# Mutating a minibinder against an SH3 domain-containing protein

The target was an SH3 domain-containing protein from *Vagococcus lutrae*.

Target sequence: MPSKPETSKPQPAPSGWYAEKARFKSNQGNEPIMILDRVPNGKIIGKIYPGDKVKYDAVKHEDGYVWIRQTRSKGYGDIAIGKDNGVKRTESWGPCY

Starting binder sequence: EREAAIAFFARFYRRNAHRMPRRMRDFFLRLFFRLRRGDGVSFEDMRNFVEFVENGGFDDDDD

Folding the sequences together gives this model.
Amino acid sequence: MPSKPETSKPQPAPSGWYAEKARFKSNQGNEPIMILDRVPNGKIIGKIYPGDKVKYDAVKHEDGYVWIRQTRSKGYGDIAIGKDNGVKRTESWGPCY
Amino acid sequence: EREAAIAFFARFYRRNAHRMPRRMRDFFLRLFFRLRRGDGVSFEDMRNFVEFVENGGFDDDDD
């Protein structure tokens, strides 16, 4: 039986999609961020602008980016929210909360 | 044919990079290098990006 709680272990970088329900606000830089219909080579279906907020329900690390997934009435909106190097995030384009 | 498509996308980038924010330039180049090495990116994937840019997708003005 486990003899101690898990309270401060480093988390490995996730691979594949994992569930996370939160919000992202684009507040770093003054550039838009593309919304794709699927990661990583999907069609650009829109943009979010500095100051915009989106809700999401999944996160994935792929292709040098951190992606969030917004489930939509038709399919998905996948949004890059920063860069990573396969181990940790190296650039963030806004907070998740 | 494949080589001609790759040359077209390289030329497109050189001509249109100034219309793309840096984040979008990085994304284009990532797809382009995957296309060049045959790594799961199709001609259609790249064409979708090109069409978005050509339709003024990163421009703030109405066309």

All structures and binding outcomes described here were computed, and none was measured.

## 1. Arg23→Met and Arg30→His

Both arginines sat on the binder's second helix. Arg23 paired with target Glu31, hydrogen-bonded to the backbone of Gln28 and Glu31, and lay against Ile33 and Trp93. Arg30 paired with target Asp63, bonded to the Pro40 backbone and rested on Tyr65.

For this mutant, the model expected binding to fall, and it found no convincing pose. Giving up two salt bridges at once was a plausible cause. The starting design was kept.

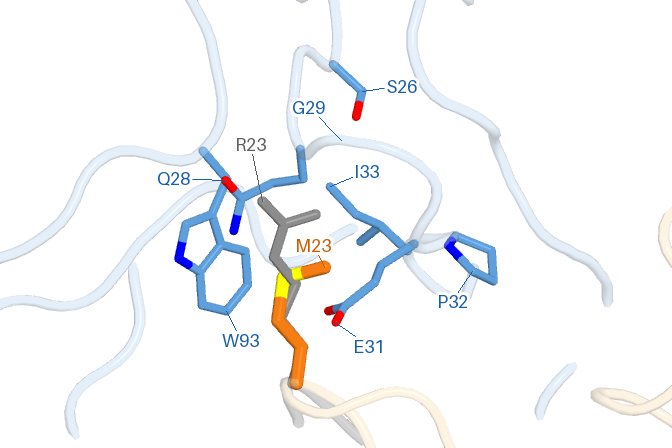
Binder Arg23→Met near target Gln28, Glu31, Ile33 and Trp93, with the old side chain in gray, the new one in orange and target residues in blue. Throughout, dashed lines are the polar contacts of just the one model drawn; the text counts only contacts that most of the models share.

## 2. Leu31→Glu and Phe49→Met

Binder Leu31, on the second helix, touched target Asn41, while Phe49, on the third, lay against target Met34 and Ile44.

The mutant was predicted to bind far less strongly and was dropped. It could not be placed reliably. Methionine may have covered the target's nonpolar patch less well than a ring, and a charge in place of leucine may have disturbed local packing.

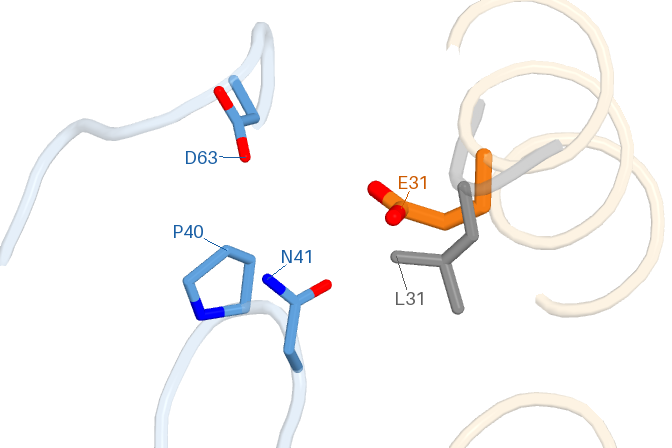
Binder Leu31→Glu beside target Pro40, Asn41 and Asp63.

## 3. Arg22→Gln and Arg30→Glu

These second-helix arginines each formed a salt bridge, binder Arg22 with target Glu31 and binder Arg30 with target Asp63.

Against the best design so far, the predicted effect on binding was a large reduction, so neither mutation was kept. The pose was uncertain, but I suspect electrostatics: both bridges were removed, and the new glutamate would have faced an aspartate.

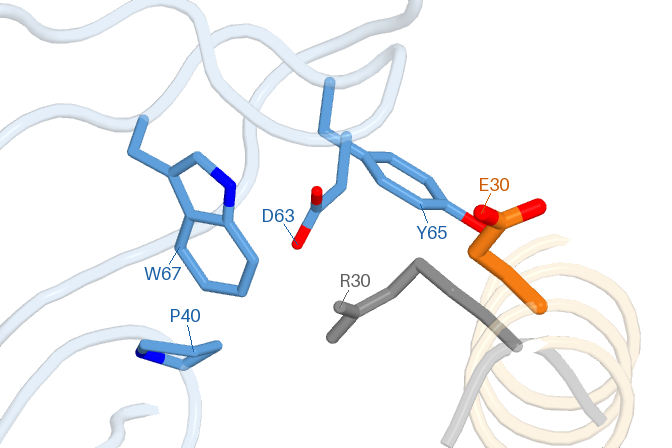
Binder Arg30→Glu with target Pro40, Asp63, Tyr65 and Trp67.

## 4. Arg34→Val and Phe52→Trp

Binder Arg34, further along the second helix, also paired with target Asp63. Phe52, on the third helix, leaned on target Ile44 and Lys47.

The model expected binding to fall steeply, and the mutant was discarded. No trustworthy complex emerged. Valine cannot form a salt bridge and suits helices poorly, while tryptophan may have been too bulky, so either could have been responsible.

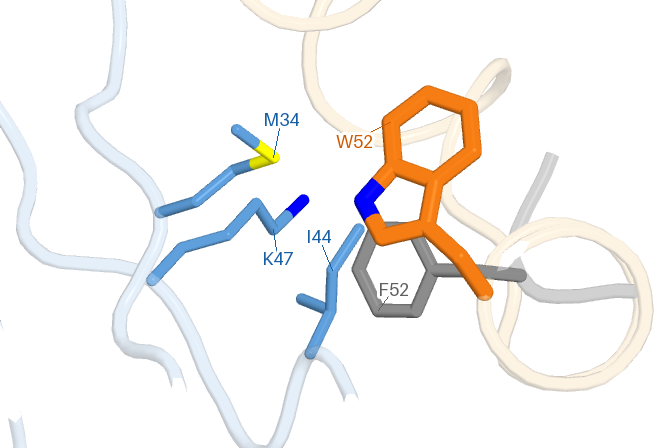
Binder Phe52→Trp, laid onto the earlier design's pose, near target Met34, Ile44 and Lys47.

## 5. Phe27→Asp and Arg30→Asp

Binder Phe27 projected from the second helix onto target Met34, Leu36 and Trp67. One turn along, Arg30 met target Pro40, Asp63 and Tyr65.

This mutant was expected to bind much less strongly and was set aside. Its position on the target was unresolved. In the original pose, one carboxylate would have been pressed against nonpolar side chains and the other set near target Asp63, both presumably costly.

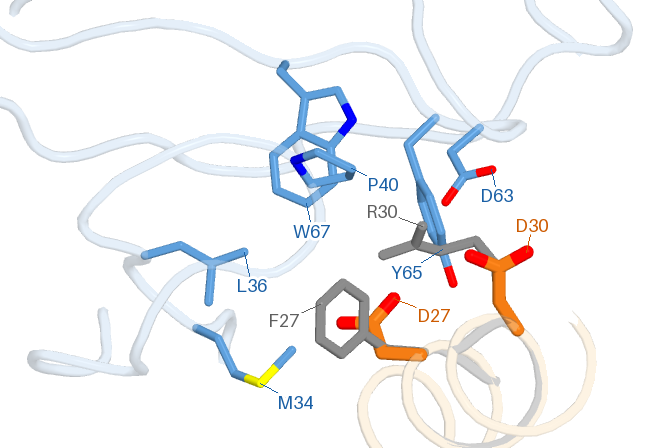
Binder Phe27→Asp and Arg30→Asp, laid onto the earlier design's pose, among target Met34, Leu36, Pro40, Asp63, Tyr65 and Trp67.

## 6. Phe52→Tyr and Phe58→Ile

Binder Phe52 contacted target Ile44 and Lys47, and Phe58, in the loop after the third helix, contacted target Met34.

The computed effect on binding was roughly neutral, and the starting design stayed. Tyr52 preserved both contacts, as a similar ring might. Ile58 made no lasting contact, and binder Arg30 lost its bridge to target Asp63. Neither that bridge nor the ring at 58 therefore seemed indispensable.

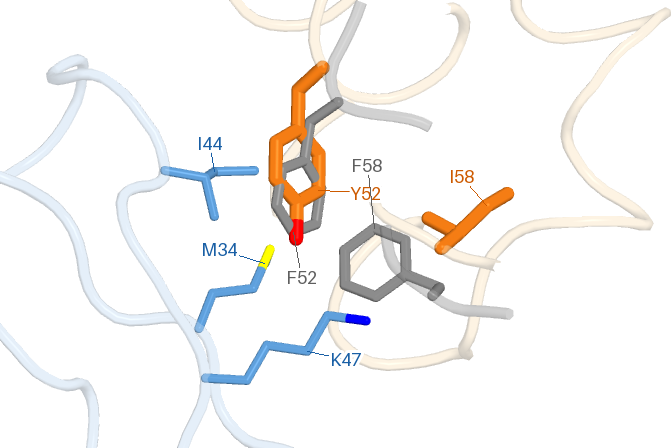
Binder Phe52→Tyr and Phe58→Ile against target Met34, Ile44 and Lys47.

## 7. Arg22→Met and Val41→Thr

Binder Arg22 paired with target Glu31, whereas Val41, in the loop between the second and third helices, only grazed target Asn41.

The model expected binding to fall, and the pair was not retained. There was no dependable pose to inspect. Threonine is about the size of valine, so losing the charge at 22 seemed the likelier cause.

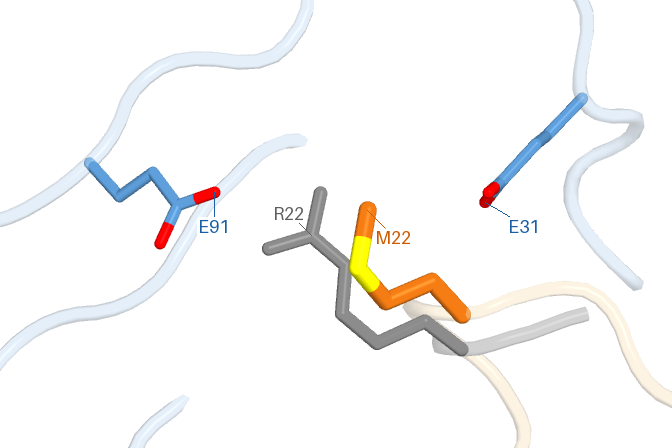
Binder Arg22→Met near target Glu31 and Glu91.

## 8. Phe27→Tyr and Phe52→Ile

Both binder rings covered largely nonpolar surface, Phe27 on target Met34, Leu36 and Trp67, and Phe52 on target Ile44 and Lys47.

The mutant was predicted to bind less strongly and went no further. The model did not settle on a pose. A hydroxyl at 27 may have lacked a partner, or the branched isoleucine may have been a poor substitute for a flat ring at 52.

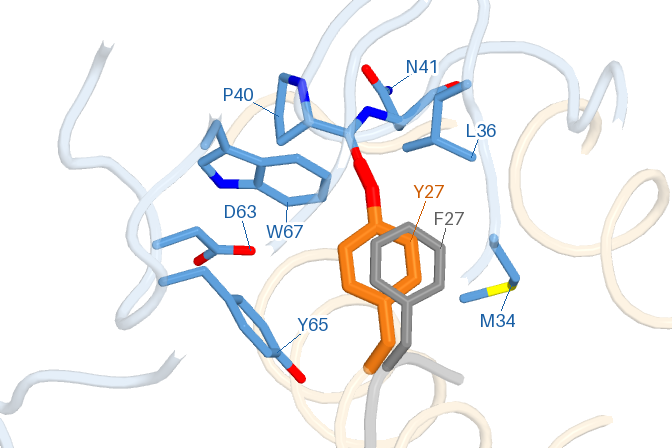
Binder Phe27→Tyr with target Met34, Leu36, Tyr65 and Trp67 among its neighbours.

## 9. Leu31→Ala and Phe49→Glu

Binder Leu31 rested against target Asn41, and binder Phe49 against target Met34 and Ile44.

The predicted effect was a large reduction in binding, leaving the starting design in place. The complex was too uncertain to read. Glutamate was the more obvious suspect, since it would have had to shed water to sit on methionine and isoleucine.

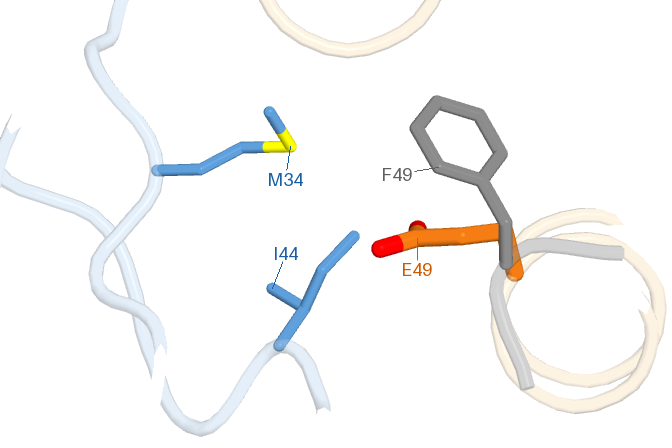
Binder Phe49→Glu, laid onto the earlier design's pose, beside target Met34 and Ile44.

## 10. Met24→Phe

Binder Met24, early in the second helix, lay on the target strand residues Ile33 and Met34.

For Met24→Phe, the model expected binding to rise, and this became the best design so far. The ring kept both contacts and also reached target Pro32, Ile44 and Lys47. Elsewhere, binder Asn48 came against target Lys43, and binder Arg30 traded packing on target Asp63 for a bond to its backbone. As the only mutation, phenylalanine earned the credit, probably by filling this nonpolar surface more fully.

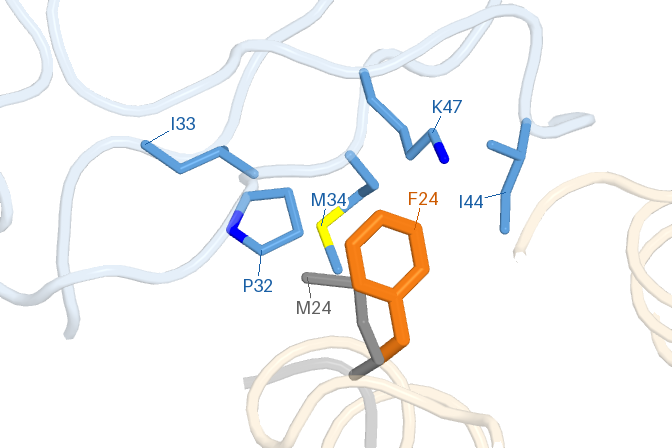
Binder Met24→Phe among target Pro32, Ile33, Met34, Ile44 and Lys47.

## 11. Phe27→Trp and Phe52→Ile

Binder Phe27 now touched target Tyr65 as well as Met34, Leu36 and Trp67. Binder Phe52 still met target Ile44 and Lys47.

The mutant was expected to bind far less strongly and was rejected. No credible pose was found. Tryptophan may have overfilled the site at 27, but Phe52→Ile accompanied both this ring and the earlier tyrosine, so neither was tested cleanly.

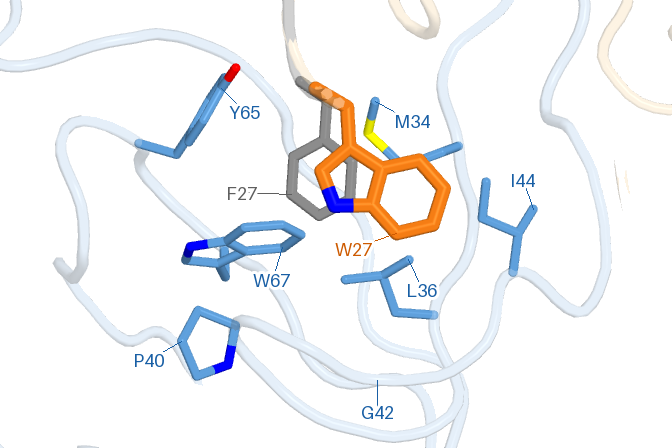
Binder Phe27→Trp surrounded by target residues including Met34, Leu36, Tyr65 and Trp67.

## 12. Arg23→Trp and Asp45→Ser

Binder Arg23 held target Glu31, the Gln28 backbone, Ile33 and Trp93. Asp45, on the binder's third helix, hydrogen-bonded to target Asn41.

Relative to the best design so far, the modelled effect was a reduction in binding, and neither mutation survived. Trp23 bonded to the target's Pro32 backbone and spread over Ile33, Met34, Tyr65, Ala80 and Trp93. Ser45 bonded to the backbone of target Pro40 and Gly42. These gains apparently did not make up for losses such as the arginine's hold on target Gln28 and Glu31.

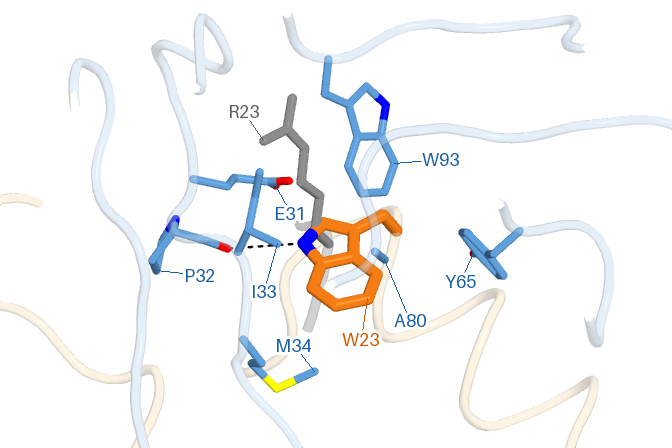
Binder Arg23→Trp with target Glu31, Pro32, Ile33, Met34, Tyr65, Ala80 and Trp93.

## 13. Leu31→Ala and Val41→Thr

In the best design so far, binder Leu31 and Val41 each only brushed target Asn41.

The model expected binding to rise, and both mutations were carried forward. Ala31 had no persistent contact and Thr41 remained marginal, so their own contacts did not explain the gain. Elsewhere, binder Glu44 paired with target Arg38 and binder Asp26 bonded to target Tyr65, while binder Arg23 exchanged its bridge to target Glu31 for a backbone bond. The binder may have reseated a little. The result also cast more suspicion on Phe49→Glu and Arg22→Met, these mutations' earlier partners.

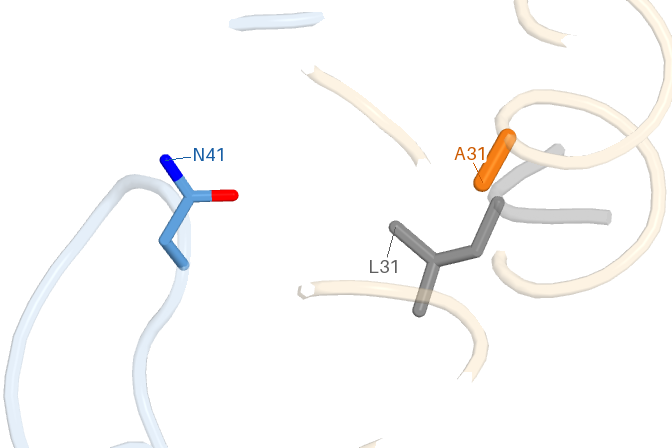
Binder Leu31→Ala next to target Asn41.

## 14. Glu44→Asp

Binder Glu44, on the third helix, formed a salt bridge with target Arg38 and touched Asn41.

The Glu44→Asp mutant was predicted to bind less strongly, so glutamate stayed. Aspartate still touched target Asn41 but lost Arg38, and binder Asp61 lost its bridge to target Lys47. With the charge unchanged, the simplest reading was that the side chain was one methylene too short.

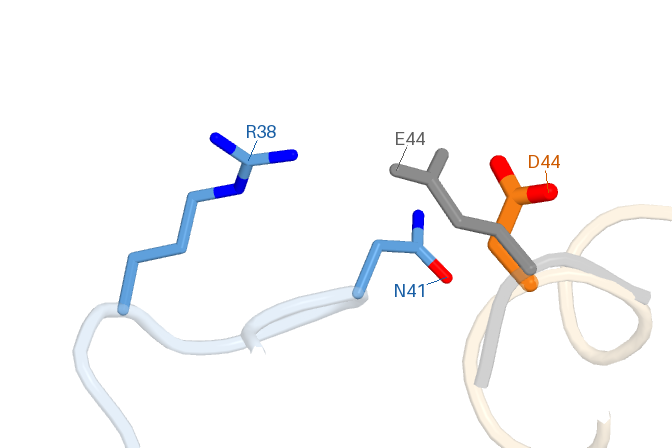
Binder Glu44→Asp near target Arg38 and Asn41.

## 15. Arg22→Gln and Glu51→Gln

Binder Arg22 engaged target Glu31 through its charge, packing and backbone. Glu51, on the binder's third helix, paired with target Lys43.

The predicted effect was a large reduction in binding, and the mutant was abandoned. Gln22 kept only the backbone hydrogen bond, and Gln51 had no stable partner. Removing salt bridges from two separate parts of the interface was the likely cost, although their shares could not be separated.

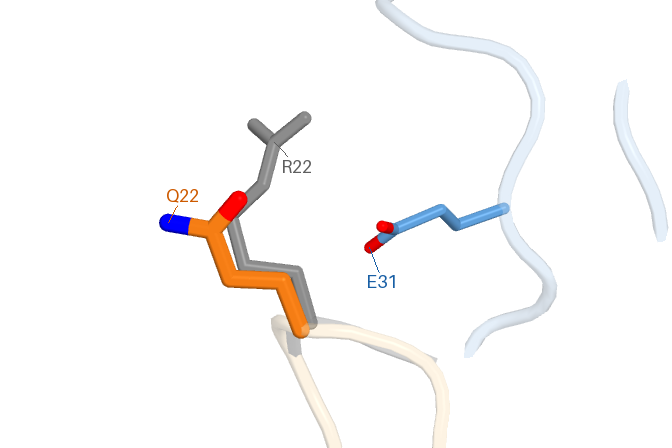
Binder Arg22→Gln beside target Glu31.

## 16. Phe49→Trp and Asp63→Gln

Binder Phe49 by now contacted just target Ile44. The binder's own Asp63, its last residue, made no steady contact.

The model expected binding to rise, and the mutant became the best design so far. Trp49 kept target Ile44, added Asn41 and hydrogen-bonded to the Gly42 backbone, while binder Gln63 stayed free. Binder Phe24 shifted from target Pro32 and Ile33 toward Ile44. The indole, offering both a broad face and an NH donor, was the likelier contributor, though it was not tested alone.

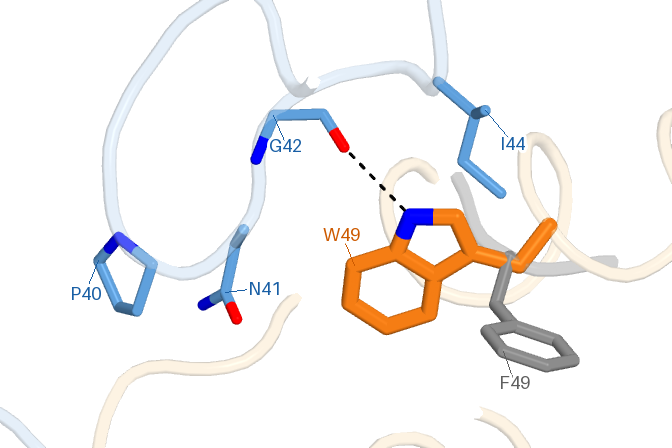
Binder Phe49→Trp against target Pro40, Asn41, Gly42 and Ile44.

## 17. Arg22→Lys and Arg30→Gln

Binder Arg22 paired with target Glu31 and Glu91. Binder Arg30 bonded to the target's Asp63 backbone and lay on Tyr65. Both were also close to the positively charged target Lys83.

This mutant was predicted to bind more strongly, and both mutations were adopted. Lys22 kept only a backbone bond to target Glu31, Gln30 kept the bond to the Asp63 backbone, and binder Phe27 exchanged target Leu36 for Ala80. Neither new residue crowded target Lys83, so reduced repulsion may have outweighed the lost bridges. Lysine also preserved the positive charge that the earlier substitutions at 22 had removed.

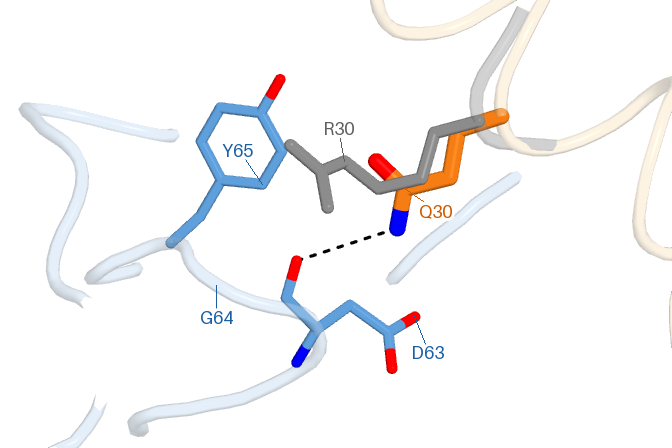
Binder Arg30→Gln alongside target Asp63, Gly64 and Tyr65.

## 18. Gln30→Ile and Asp61→Gln

Binder Gln30 hydrogen-bonded to the target's Asp63 backbone. Asp61, in the binder's tail, paired with target Lys47, bonded to Tyr49 and touched Pro32.

The computed effect was a reduction in binding, and neither mutation was kept. Ile30, whose side chain cannot hydrogen-bond, only skimmed target Asp63 and Tyr65. Gln61 held target Tyr49 but lost Lys47 and Pro32. Either lost polar interaction could have accounted for the decline.

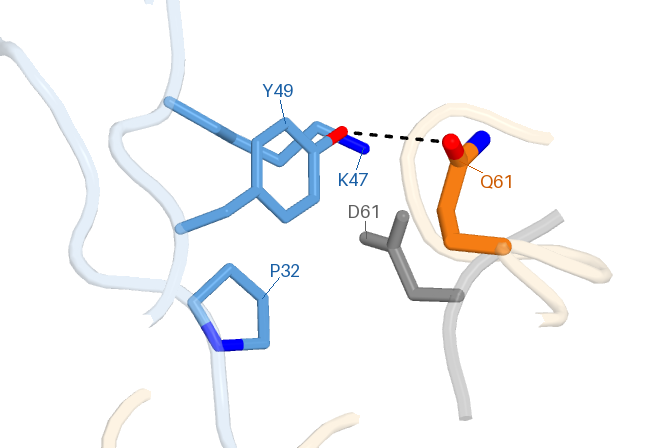
Binder Asp61→Gln with target Pro32, Lys47 and Tyr49.

## The final design

The best design overall was mutant 17, carrying Arg22→Lys, Met24→Phe, Arg30→Gln, Leu31→Ala, Val41→Thr, Phe49→Trp and Asp63→Gln. It was predicted to bind far better than the starting design, with a confidently modelled interface.

Final binder sequence: EREAAIAFFARFYRRNAHRMPKRFRDFFLQAFFRLRRGDGTSFEDMRNWVEFVENGGFDDDDQ

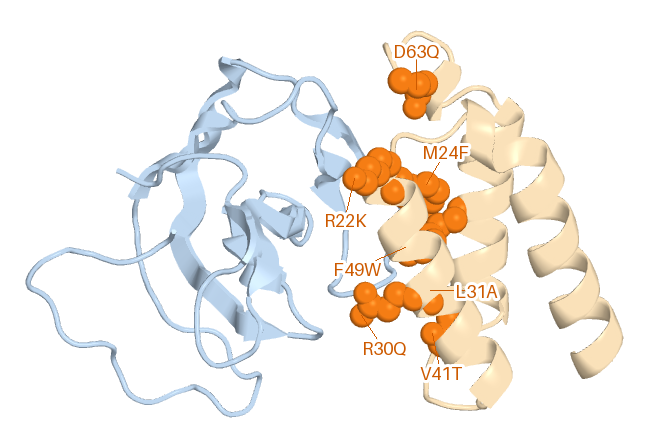
The whole final complex, with the target in pale blue, the binder in pale orange and side chains that differ from the start as orange spheres.

## What this target wants from a binder

The predictions favored aromatic side chains over the target's nonpolar surface. Binder Phe24 covered target Met34 and Ile44, and Phe27 covered Met34, Tyr65, Trp67 and Ala80. Binder Trp49 and Phe52 lay on target Ile44, with Trp49 also bonding to the Gly42 backbone. Tyrosine appeared acceptable at binder position 52, and the ring at 58 seemed less important.

Around this core, they favored well-placed polar groups. Binder Arg23 gripped the target's Gln28–Glu31 loop, and position 22 did best with a positive charge, even though lysine showed no salt bridge. Neutral Gln30 and charged Arg34 on the binder engaged target Asp63. Binder Asp26, Asp45 and Asp61 paired with target Lys83, Arg38 and Lys47, respectively. Glutamate was preferred to aspartate at 44, and small Ala31 and polar Thr41 helped as a pair.

The predictions argued against acids at binder positions 27, 30 and 49, nonpolar replacements for Arg23, and loss of charge at 22, 34, 51 or 61. Larger rings at 27, and tryptophan or isoleucine at 52, also fared poorly. All these warnings came from double mutants, so each is less certain than the single-mutation preferences for Phe24 and Glu44.